Substitutions in a nanobody against a Rhodanobacter TonB-dependent receptor

The surface covered by this nanobody was a patch of beta strands on a TonB-dependent receptor from Rhodanobacter, whose sequence here may represent a single domain. The patch mixed acidic and basic side chains with threonines, a methionine and several aromatic rings.

Target sequence: MGNVSGKTGNGFTYEGDYQPPSAGRVHWTATFRHNGDYAGMRHGCVHNLPGASATDLDDAIKVDIESTWTDAH

Starting nanobody: QVQLQESGGGLVQAGGSLRLSCAASGNPFSTLHLGWYRQAPGKEREFVAAIMEFGRTEYADSVKGRFTISRDNAKNTVYLQMNSLKPEDTAVYYCASVDQNYWGQGTQVTVSS

Predicted structure:
């Protein structure tokens, strides 16, 4: 339902999406690329905080996506 | 514990089609995100396509428009529909988890000219 995109601190780009909140969690998937070439995919989830804005949710998803990738690369 | 079993490989003429299957069993959380890789003789293994649990897909540029990855969650099976096959598609095709921790044994695809 939602979409995010960005760059990791170690030089990859990503495009991600996330599902509507379910049981207080938001599940996401993301594709990573380096110089336009597919590098891998990851998934994860974050807690959905009641009352959080859409911007706050997007930011939390992006942080989780980026940390999942940079810790491994 | 995860088992991935490929099937559907074979010999086909250029321009033809094949459908590969990857039946997954074991820990269902380890088989939510699956993909296909291939290795031709004398070449490094390369990414072909992947499908995530909720339907996000990715394709290598060399197969976009010709190959389609899909999933039947009831059968815990992922498919690779390969159309407009070329001799360059000749390889052993492997099903694997997207994190590459689990691999099948491979199935040979040979495309004759």
């Amino acid at each position: 339902m939602g979409n995010v995109s960005g760059k990791t601190g170690n030089g990859f780009t990503y495009e991600g999406d996330y599902q509507p909140p379910s049981a207080g969690r938001v599940h996401w998937t993301a594709t990573f690329r380096h110089n336009g070439d597919y590098a891998g995919m990851r998934h994860g989830c974050v807690h959905n905080l009641p009352g959080a804005s859409a911007t706050d949710l997007d930011d939390a998803i992006k942080v989780d996506i980026e940390s999942t990738w940079t810790d491994a690369h | 514990q995860v088992q991935l079993q490929e099937s559907g490989g074979g010999l086909v003429q250029a321009g033809g089609s094949l459908r590969l299957s990857c039946a997954a069993s074991g820990n269902p959380f380890s088989t939510l995100h699956l993909g296909w890789y291939r290795q031709a003789p004398g070449k490094e293994r390369e990414f072909v396509a992947a499908i995530m649990e909720f339907g996000r897909t990715e394709y290598a540029d060399s197969v976009k428009g010709r190959f389609t990855i899909s999933r039947d969650n009831a059968k815990n099976t992922v498919y690779l529909q390969m159309n407009s096959l070329k001799p360059e598609d000749t390889a052993v095709y492997y099903c694997a988890s997207v994190d590459q921790n689990y691999w099948g044994q491979g199935t040979q695809v040979t495309v004759s000219s």

Residues are numbered sequentially along each chain, not by an antibody scheme. On the target, one stretch of the site carried Glu15, Asp17 and Gln19, another His27, Thr29, Thr31 and Arg33, and a third Tyr38, Met41, Arg42 and His43. Every structure and effect on binding below is a computed estimate, presumably reasonable but never measured.

At the start, the binder's CDR2 loop made most of the contacts. Its Met52 lay against target Thr29, Met41, Arg42 and His43, and its Phe54 against target Gln19. Its Arg56 and Glu58 formed salt bridges with target Asp17 and Arg33, respectively, and both hydrogen-bonded to target Thr31. Elsewhere, CDR1 His33 hydrogen-bonded to target His43, framework Phe47 met target Tyr38, and CDR3 Val98 rested on target Met41.

Mutant 1. H33P/M52S/F54Y/D99E probably left the nanobody binding more tightly, according to the prediction. Binder Pro33 stayed against target His43 without the histidine's hydrogen bond, the smaller Ser52 kept only target Thr29, and Tyr54 remained on target Gln19. Binder Glu99, one carbon longer than an aspartate that had made no steady contact, reached target Arg42, to which binder Val98 added a backbone hydrogen bond. Binder Arg56 traded its contacts with target Thr31 and Met41 for a salt bridge to Glu15. The gains may have outweighed the losses, though no single substitution could be credited. All four were carried forward as the running best.

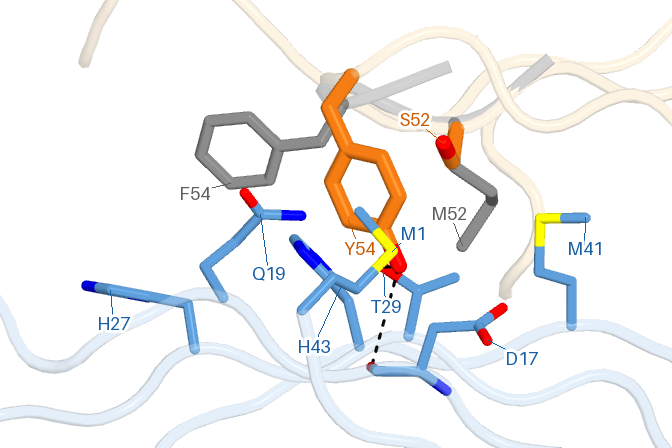
Binder M52S and F54Y, with old side chains in gray, new ones in orange and target residues, including Gln19, Thr29, Met41 and His43, in blue. Throughout, dashed lines are the polar contacts of just the one model drawn; the text follows the consensus of the predictions, so the two can differ.

Mutant 2. Variant P33L/A50P/I51L/Y54F was predicted to be affinity-lowering and was dropped. Binder Pro33 and Tyr54 had rested on target His43 and Gln19, while Ala50 and Ile51 had only grazed the target. The mutant could not be placed reliably, so its new contacts were unknown. Proline lacks a backbone hydrogen-bond donor and might have disturbed the strand leading into CDR2.

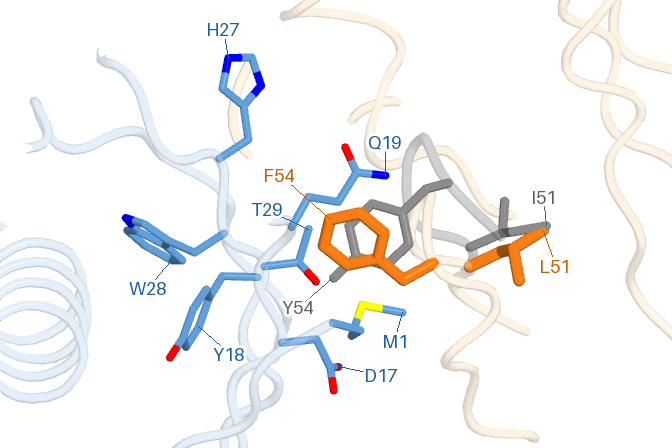
Binder Y54F and I51L, shown with target Asp17, Gln19, His27 and Thr29.

Mutant 3. In the model, A50L/S52R/Y54F/R56K looked like a far worse binder than the running best. It put a long arginine where binder Ser52 had fitted against target Thr29, and a lysine where binder Arg56 had bridged target Glu15 and Asp17. Lysine keeps the charge but lacks arginine's broad hydrogen-bonding head. With no dependable complex to inspect, crowding and poorer charge pairing remained conjectures.

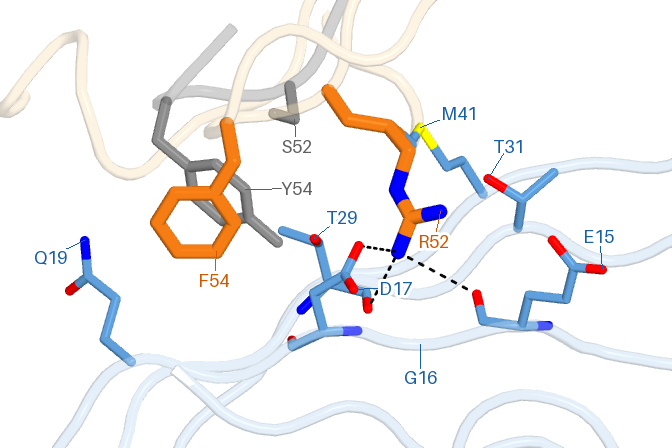
Binder S52R and Y54F, shown with target Asp17, Gln19, Thr29 and Met41.

Mutant 4. The P33W/A50R/Y54N/R56P change was computed to hurt binding badly. Proline at binder position 56 could not supply the salt bridges to target Glu15 and Asp17, and asparagine at 54 offered no ring to target Gln19. Two small binder residues also became very large. Any of these could have contributed, and no trustworthy arrangement emerged to distinguish them.

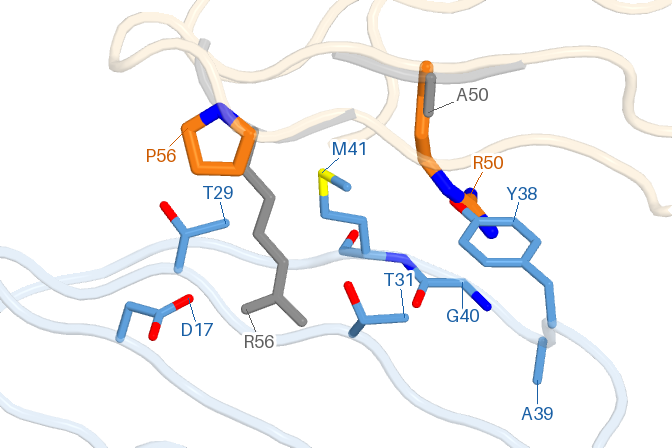
Binder A50R and R56P, laid onto the earlier design's pose, with target Asp17, Thr31, Tyr38 and Met41.

Mutant 5. Relative to the running best, F29I/E53Y/Y54V/R56I greatly weakened the predicted association. Three CDR2 contacts were altered together: binder Glu53 had hydrogen-bonded to target His43, Tyr54 had touched target Gln19, and Arg56 had paired with the target's two acids. Binder Phe29 had no steady target contact, though it may have supported CDR1. The mutant's position on the target was unresolved.

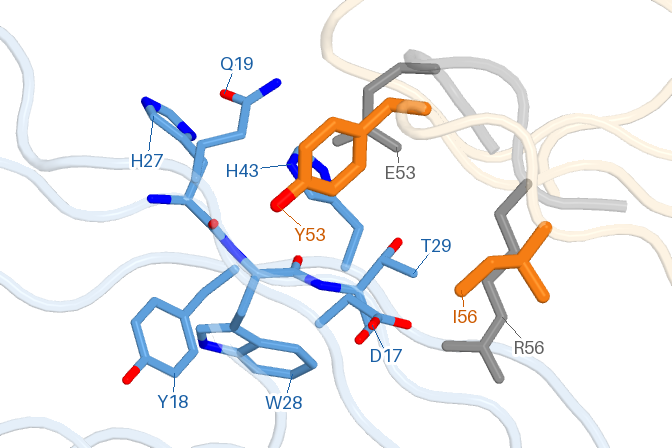
Binder E53Y and R56I, shown with target Asp17, His27, Thr29 and His43.

Mutant 6. E58A was expected to leave the nanobody binding less tightly. Binder Glu58 had formed a salt bridge with target Arg33, hydrogen-bonded to target Thr31 and leaned on target Tyr38. Alanine can make neither polar interaction, and the mutant had no convincing placement. Because this substitution came alone, the loss could be assigned to position 58, most likely to the missing carboxylate.

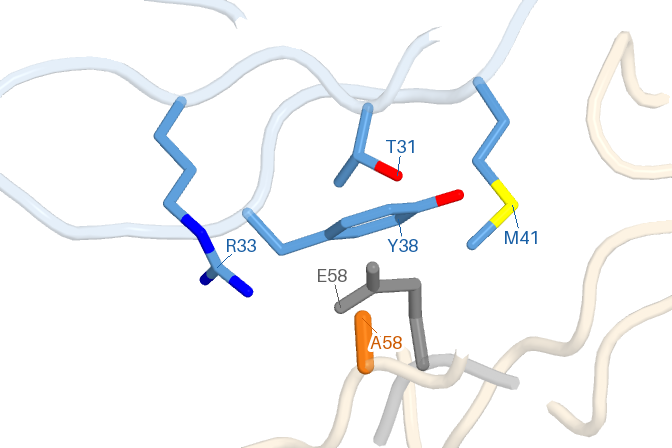
Binder E58A, shown with target Thr31, Arg33, Tyr38 and Met41.

Mutant 7. Variant I51L/S52D/E53Y/R56K was classed by the prediction as strongly affinity-lowering. It changed the binder residues facing target Thr29, His43, Glu15 and Asp17, and its own contacts could not be established. Aspartate at binder position 52 may have been costly, since burying a charge strips away its water, but the accompanying substitutions left that uncertain.

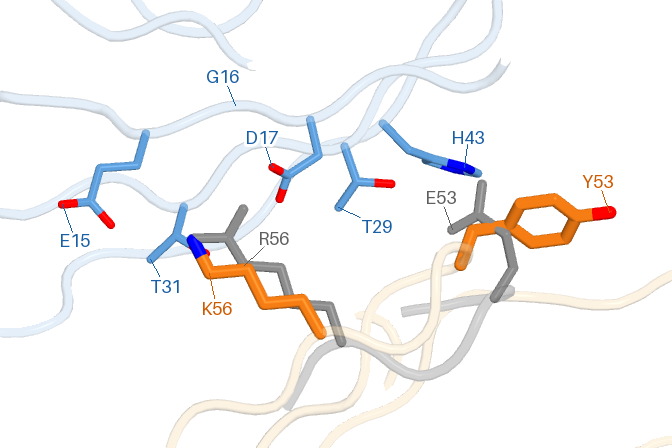
Binder R56K and E53Y, laid onto the earlier design's pose, with target Glu15, Asp17, Thr29 and His43.

Mutant 8. As modelled, L32V looked like a better binder than the running best. In CDR1, Leu32 had made no steady target contact, whereas Val32 settled against target His43. Binder Glu99, in CDR3, also gained a hydrogen bond to that histidine. A shorter side chain making more contact suggested that the loops had seated themselves differently around it. L32V joined the running best.

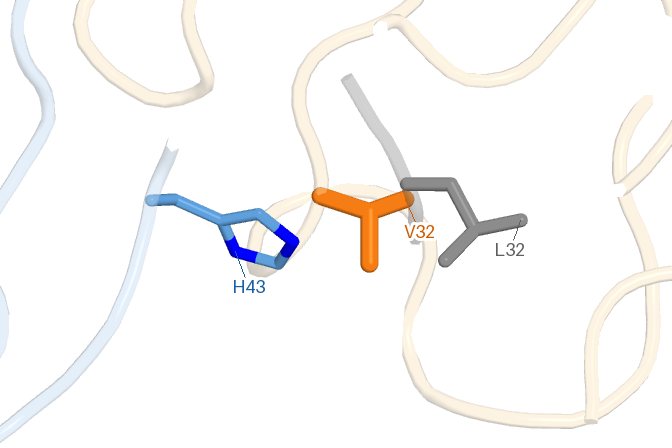
Binder L32V, shown with target His43.

Mutant 9. The A50M/R56L/V98I/E99T change severely hurt predicted binding. Leucine could not replace the salt bridge from binder Arg56 to target Asp17, or its hydrogen bond to the backbone of target Glu15. Threonine was perhaps too short to reach target Arg42 and His43 as binder Glu99 had. The modelled complex was too uncertain to confirm either explanation.

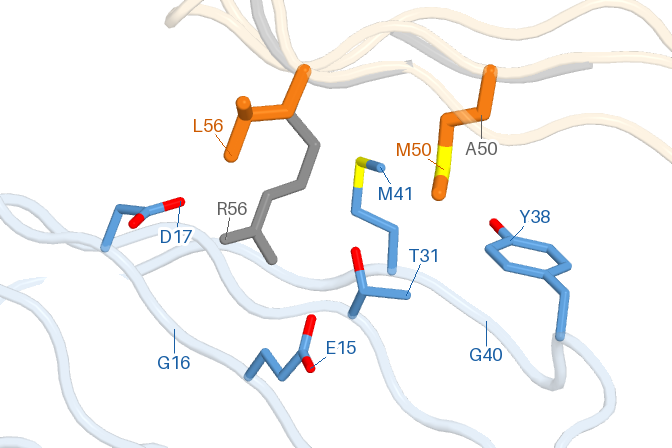
Binder R56L and A50M, laid onto the earlier design's pose, with target Glu15, Asp17, Tyr38 and Met41.

Mutant 10. Compared with the running best, Y54G sharply weakened the computed association. Binder Tyr54 had by then lain across target Gln19 and Thr29, and without it no reliable binding mode was found. Glycine removes the ring's packing surface and also loosens the backbone, so either effect might have been responsible. This lone substitution showed that a position could matter greatly without making a salt bridge or hydrogen bond to the target.

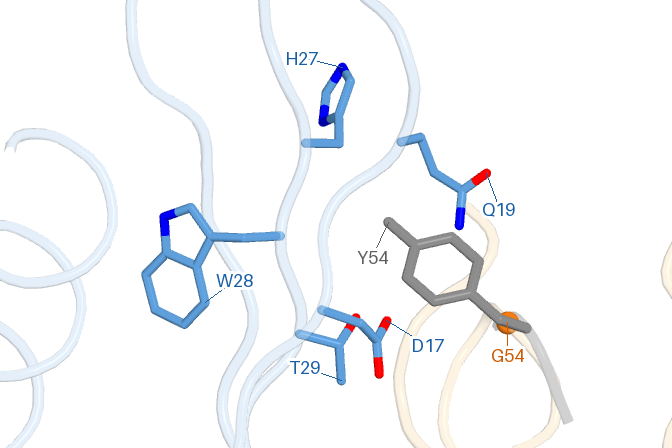
Binder Y54G, shown with target Gln19, His27 and Thr29.

Mutant 11. V32D/P33F/Y54F/R56L probably left the nanobody binding far less tightly, as computed. Binder Val32 and Pro33 had offered compact nonpolar surfaces to target His43, with the proline also touching target Met41. A charge and a bulky ring replaced them, while binder position 56 lost its charge opposite target Asp17. The new contacts were indeterminate, and the effects could not be separated.

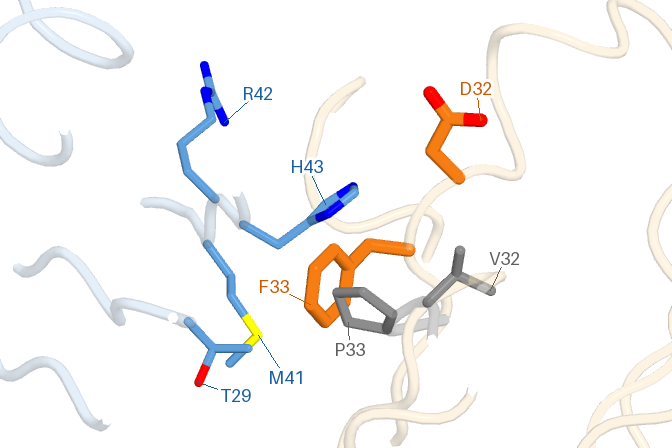
Binder P33F and V32D, shown with target Thr29, Met41, Arg42 and His43.

Mutant 12. Variant S52Q/Y54F/E58D/E99Y was predicted to lower affinity greatly. Glutamine needed more room than binder Ser52 beside target Thr29, and tyrosine removed the acid that binder Glu99 had held near target Arg42 and His43. Aspartate at binder position 58 preserved the charge facing target Arg33, with less reach. No credible complex showed which difference mattered.

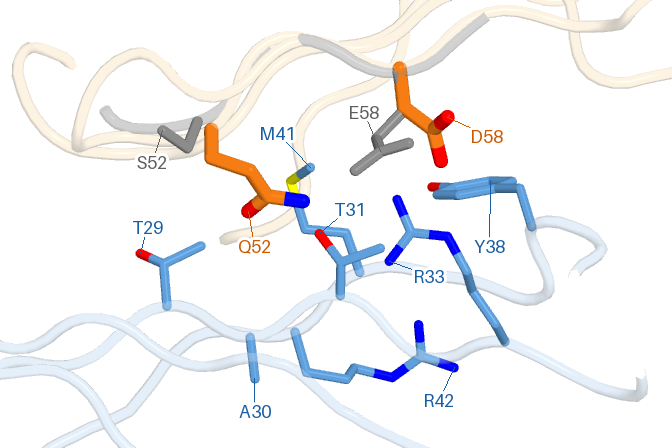
Binder E58D and S52Q, laid onto the earlier design's pose, with target Thr29, Thr31, Arg33 and Tyr38.

Mutant 13. The V32L/I51L/E53R/E99F variant looked, in the prediction, like a much worse binder than the running best. It reversed the favorable L32V and replaced two hydrogen-bonding binder acids: Glu53, then paired with target Thr29, and Glu99, paired with target His43. Poorer contact around that histidine was a plausible cause, although the mutant could not be positioned with any certainty.

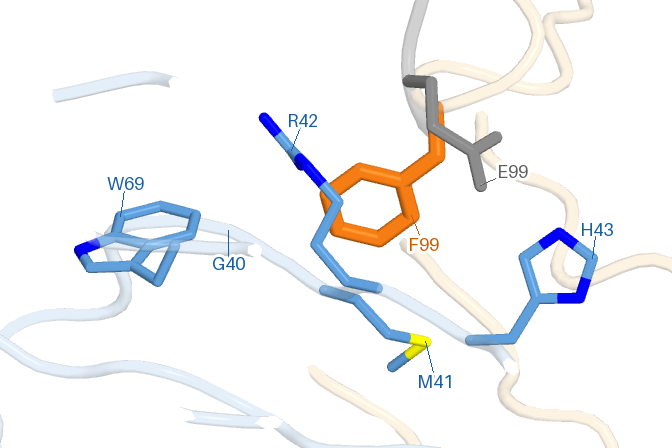
Binder E99F, laid onto the earlier design's pose, with target Met41, Arg42, His43 and Trp69.

Mutant 14. The P28S/E53Y/Y54V/R56I change was modelled as very harmful to binding. It repeated the CDR2 substitutions of mutant 5, this time with a change at binder Pro28, which had no steady target contact. Again no clear binding geometry emerged. Given Y54G, losing the ring over target Gln19 and Thr29 was a reasonable suspect.

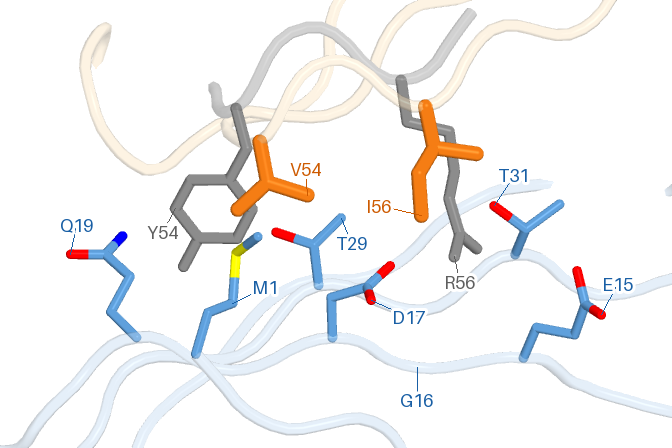
Binder R56I and Y54V, shown with target Glu15, Asp17, Gln19 and Thr29.

Mutant 15. Relative to the running best, T31Y/E53Y/V98E/N101G greatly strengthened the predicted association. Binder Thr31 had only brushed target His43, but the larger Tyr31 lay against both target His27 and His43. Binder position 98 exchanged valine's contact with target Met41 for a glutamate salt bridge to target Arg42. Binder Pro33 also reached that arginine, and binder Glu99 added packing against target His43 and a hydrogen bond to its backbone. Binder Asp61 no longer sat close to the like-charged target Asp37.

There were losses too: binder position 53 gave up its hydrogen bond to target Thr29, and binder Tyr54 left that threonine. Neither Tyr53 nor Gly101 of the binder steadily touched the target, so the ring at 31 and the acid at 98 seemed the likelier contributors, though neither was tested alone. All four substitutions entered the running best, including E53Y, previously seen only in far poorer combinations.

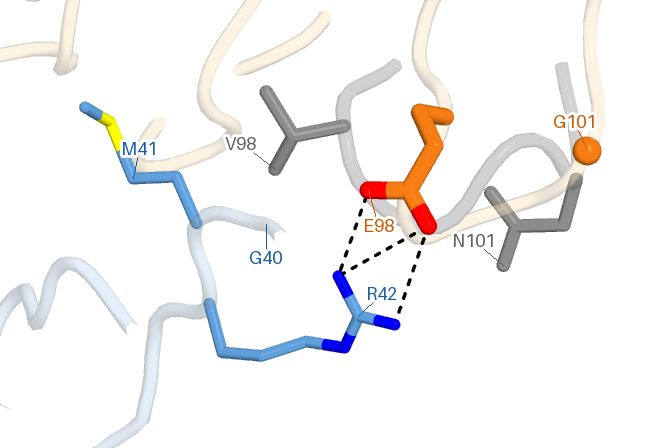
Binder V98E and N101G, shown with target Gly40, Met41 and Arg42.

Mutant 16. Y31W/I51L/Y54T/E58R was expected to leave the nanobody binding much less tightly. Arginine replaced binder Glu58 opposite target Arg33, presumably turning attraction into repulsion. The binder also lost its ring on target Gln19, and its ring on target His27 and His43 grew larger. These readings rested on the old contacts, since the new ones could not be determined.

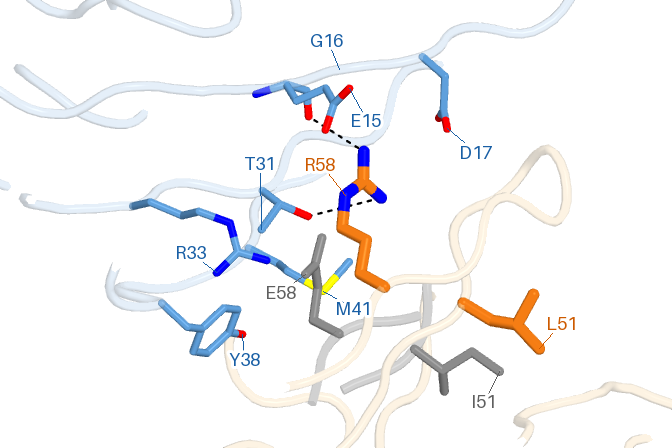
Binder E58R and I51L, shown with target Thr31, Arg33, Tyr38 and Met41.

Mutant 17. Variant Y31D/V32D/R56I/E58D was predicted to be roughly affinity-preserving. Binder Asp31 kept target His43 but lost His27, and binder Asp32 only skimmed target His43, as valine had. Binder Ile56 lay against target Asp17 and Thr29 without arginine's salt bridge or hydrogen bond. Binder Asp58 retained the salt bridge to target Arg33 but lost the hydrogen bond to target Thr31.

Other contacts may have compensated. Binder Ser52 hydrogen-bonded to target Thr29, Tyr54 reached target His27, and Glu98 swapped its salt bridge with target Arg42 for a hydrogen bond to target Tyr38. Binder Arg56 was therefore replaceable in this setting, but the running best stayed unchanged.

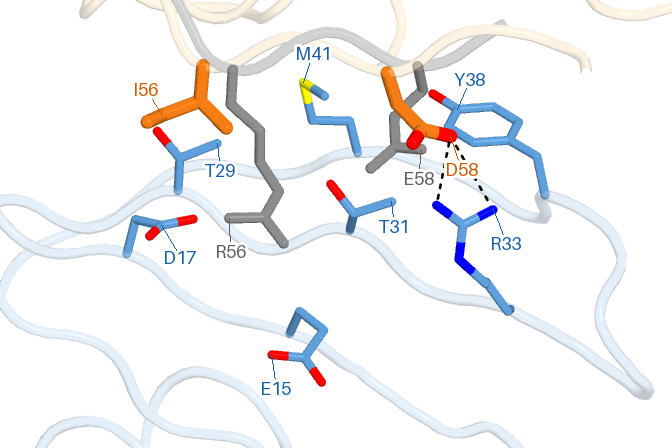
Binder E58D and R56I, shown with target Asp17, Thr29, Thr31, Arg33 and Tyr38.

Mutant 18. In the model, A50R/Y54S/E58N/E98Y looked like a far worse binder than the running best. It removed the binder acids paired with target Arg33 and Arg42, took the ring off target Gln19, and put arginine where binder Ala50 had fitted against target Tyr38. Lost charge pairing, lost packing and crowding were all plausible, with no secure placement to decide among them.

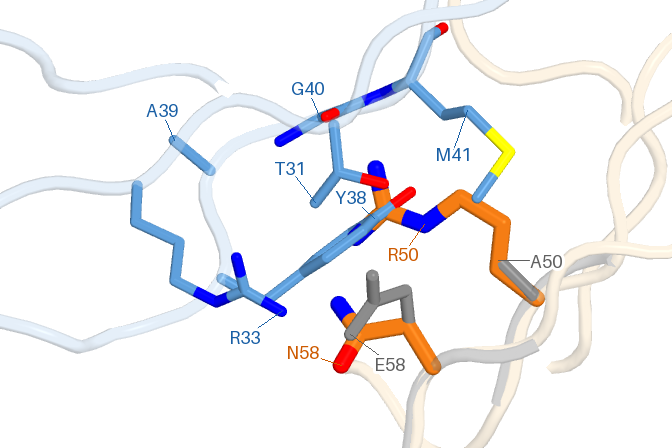
Binder E58N and A50R, laid onto the earlier design's pose, with target Thr31, Arg33, Tyr38 and Met41.

The best design overall was mutant 15, which carried T31Y/L32V/H33P/M52S/E53Y/F54Y/V98E/D99E/N101G relative to the start. It was predicted to bind far better than the starting nanobody, through a confidently modelled interface.

Final nanobody: QVQLQESGGGLVQAGGSLRLSCAASGNPFSYVPLGWYRQAPGKEREFVAAISYYGRTEYADSVKGRFTISRDNAKNTVYLQMNSLKPEDTAVYYCASEEQGYWGQGTQVTVSS

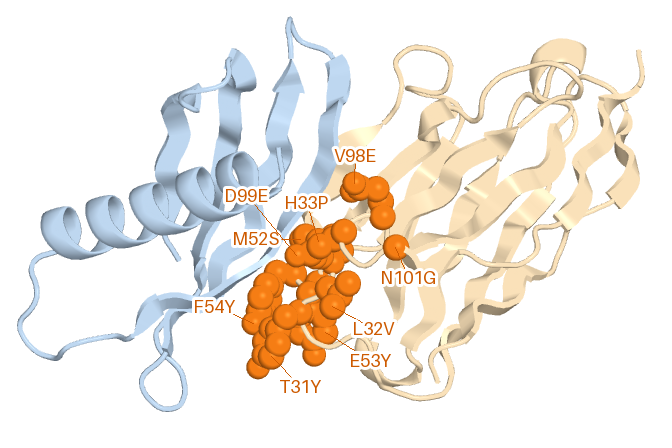
The whole final complex, with the target in pale blue, the binder in pale orange and side chains that differ from the start as orange spheres.

On this target, the predictions favored an acid at binder position 58 facing target Arg33, an aromatic ring at 54 over target Gln19, and valine over leucine at 32 near target His43. Single substitutions supported each of these. Evidence from combinations also favored binder glutamates at 98 and 99 beside target Arg42 and His43, tyrosine at 31 across the two target histidines, and compact residues at 33, 50 and 52. Binder Phe47, never varied, lay against target Tyr38. Binder Arg56 suited target Asp17, although isoleucine was tolerated in one combination.

The predictions disfavored stripping the side chain from binder position 54 and removing or reversing the charge at 58. With less certainty, because these substitutions never came alone, they also disfavored bulky residues at binder positions 33, 50 and 52 and the loss of the acid at 99.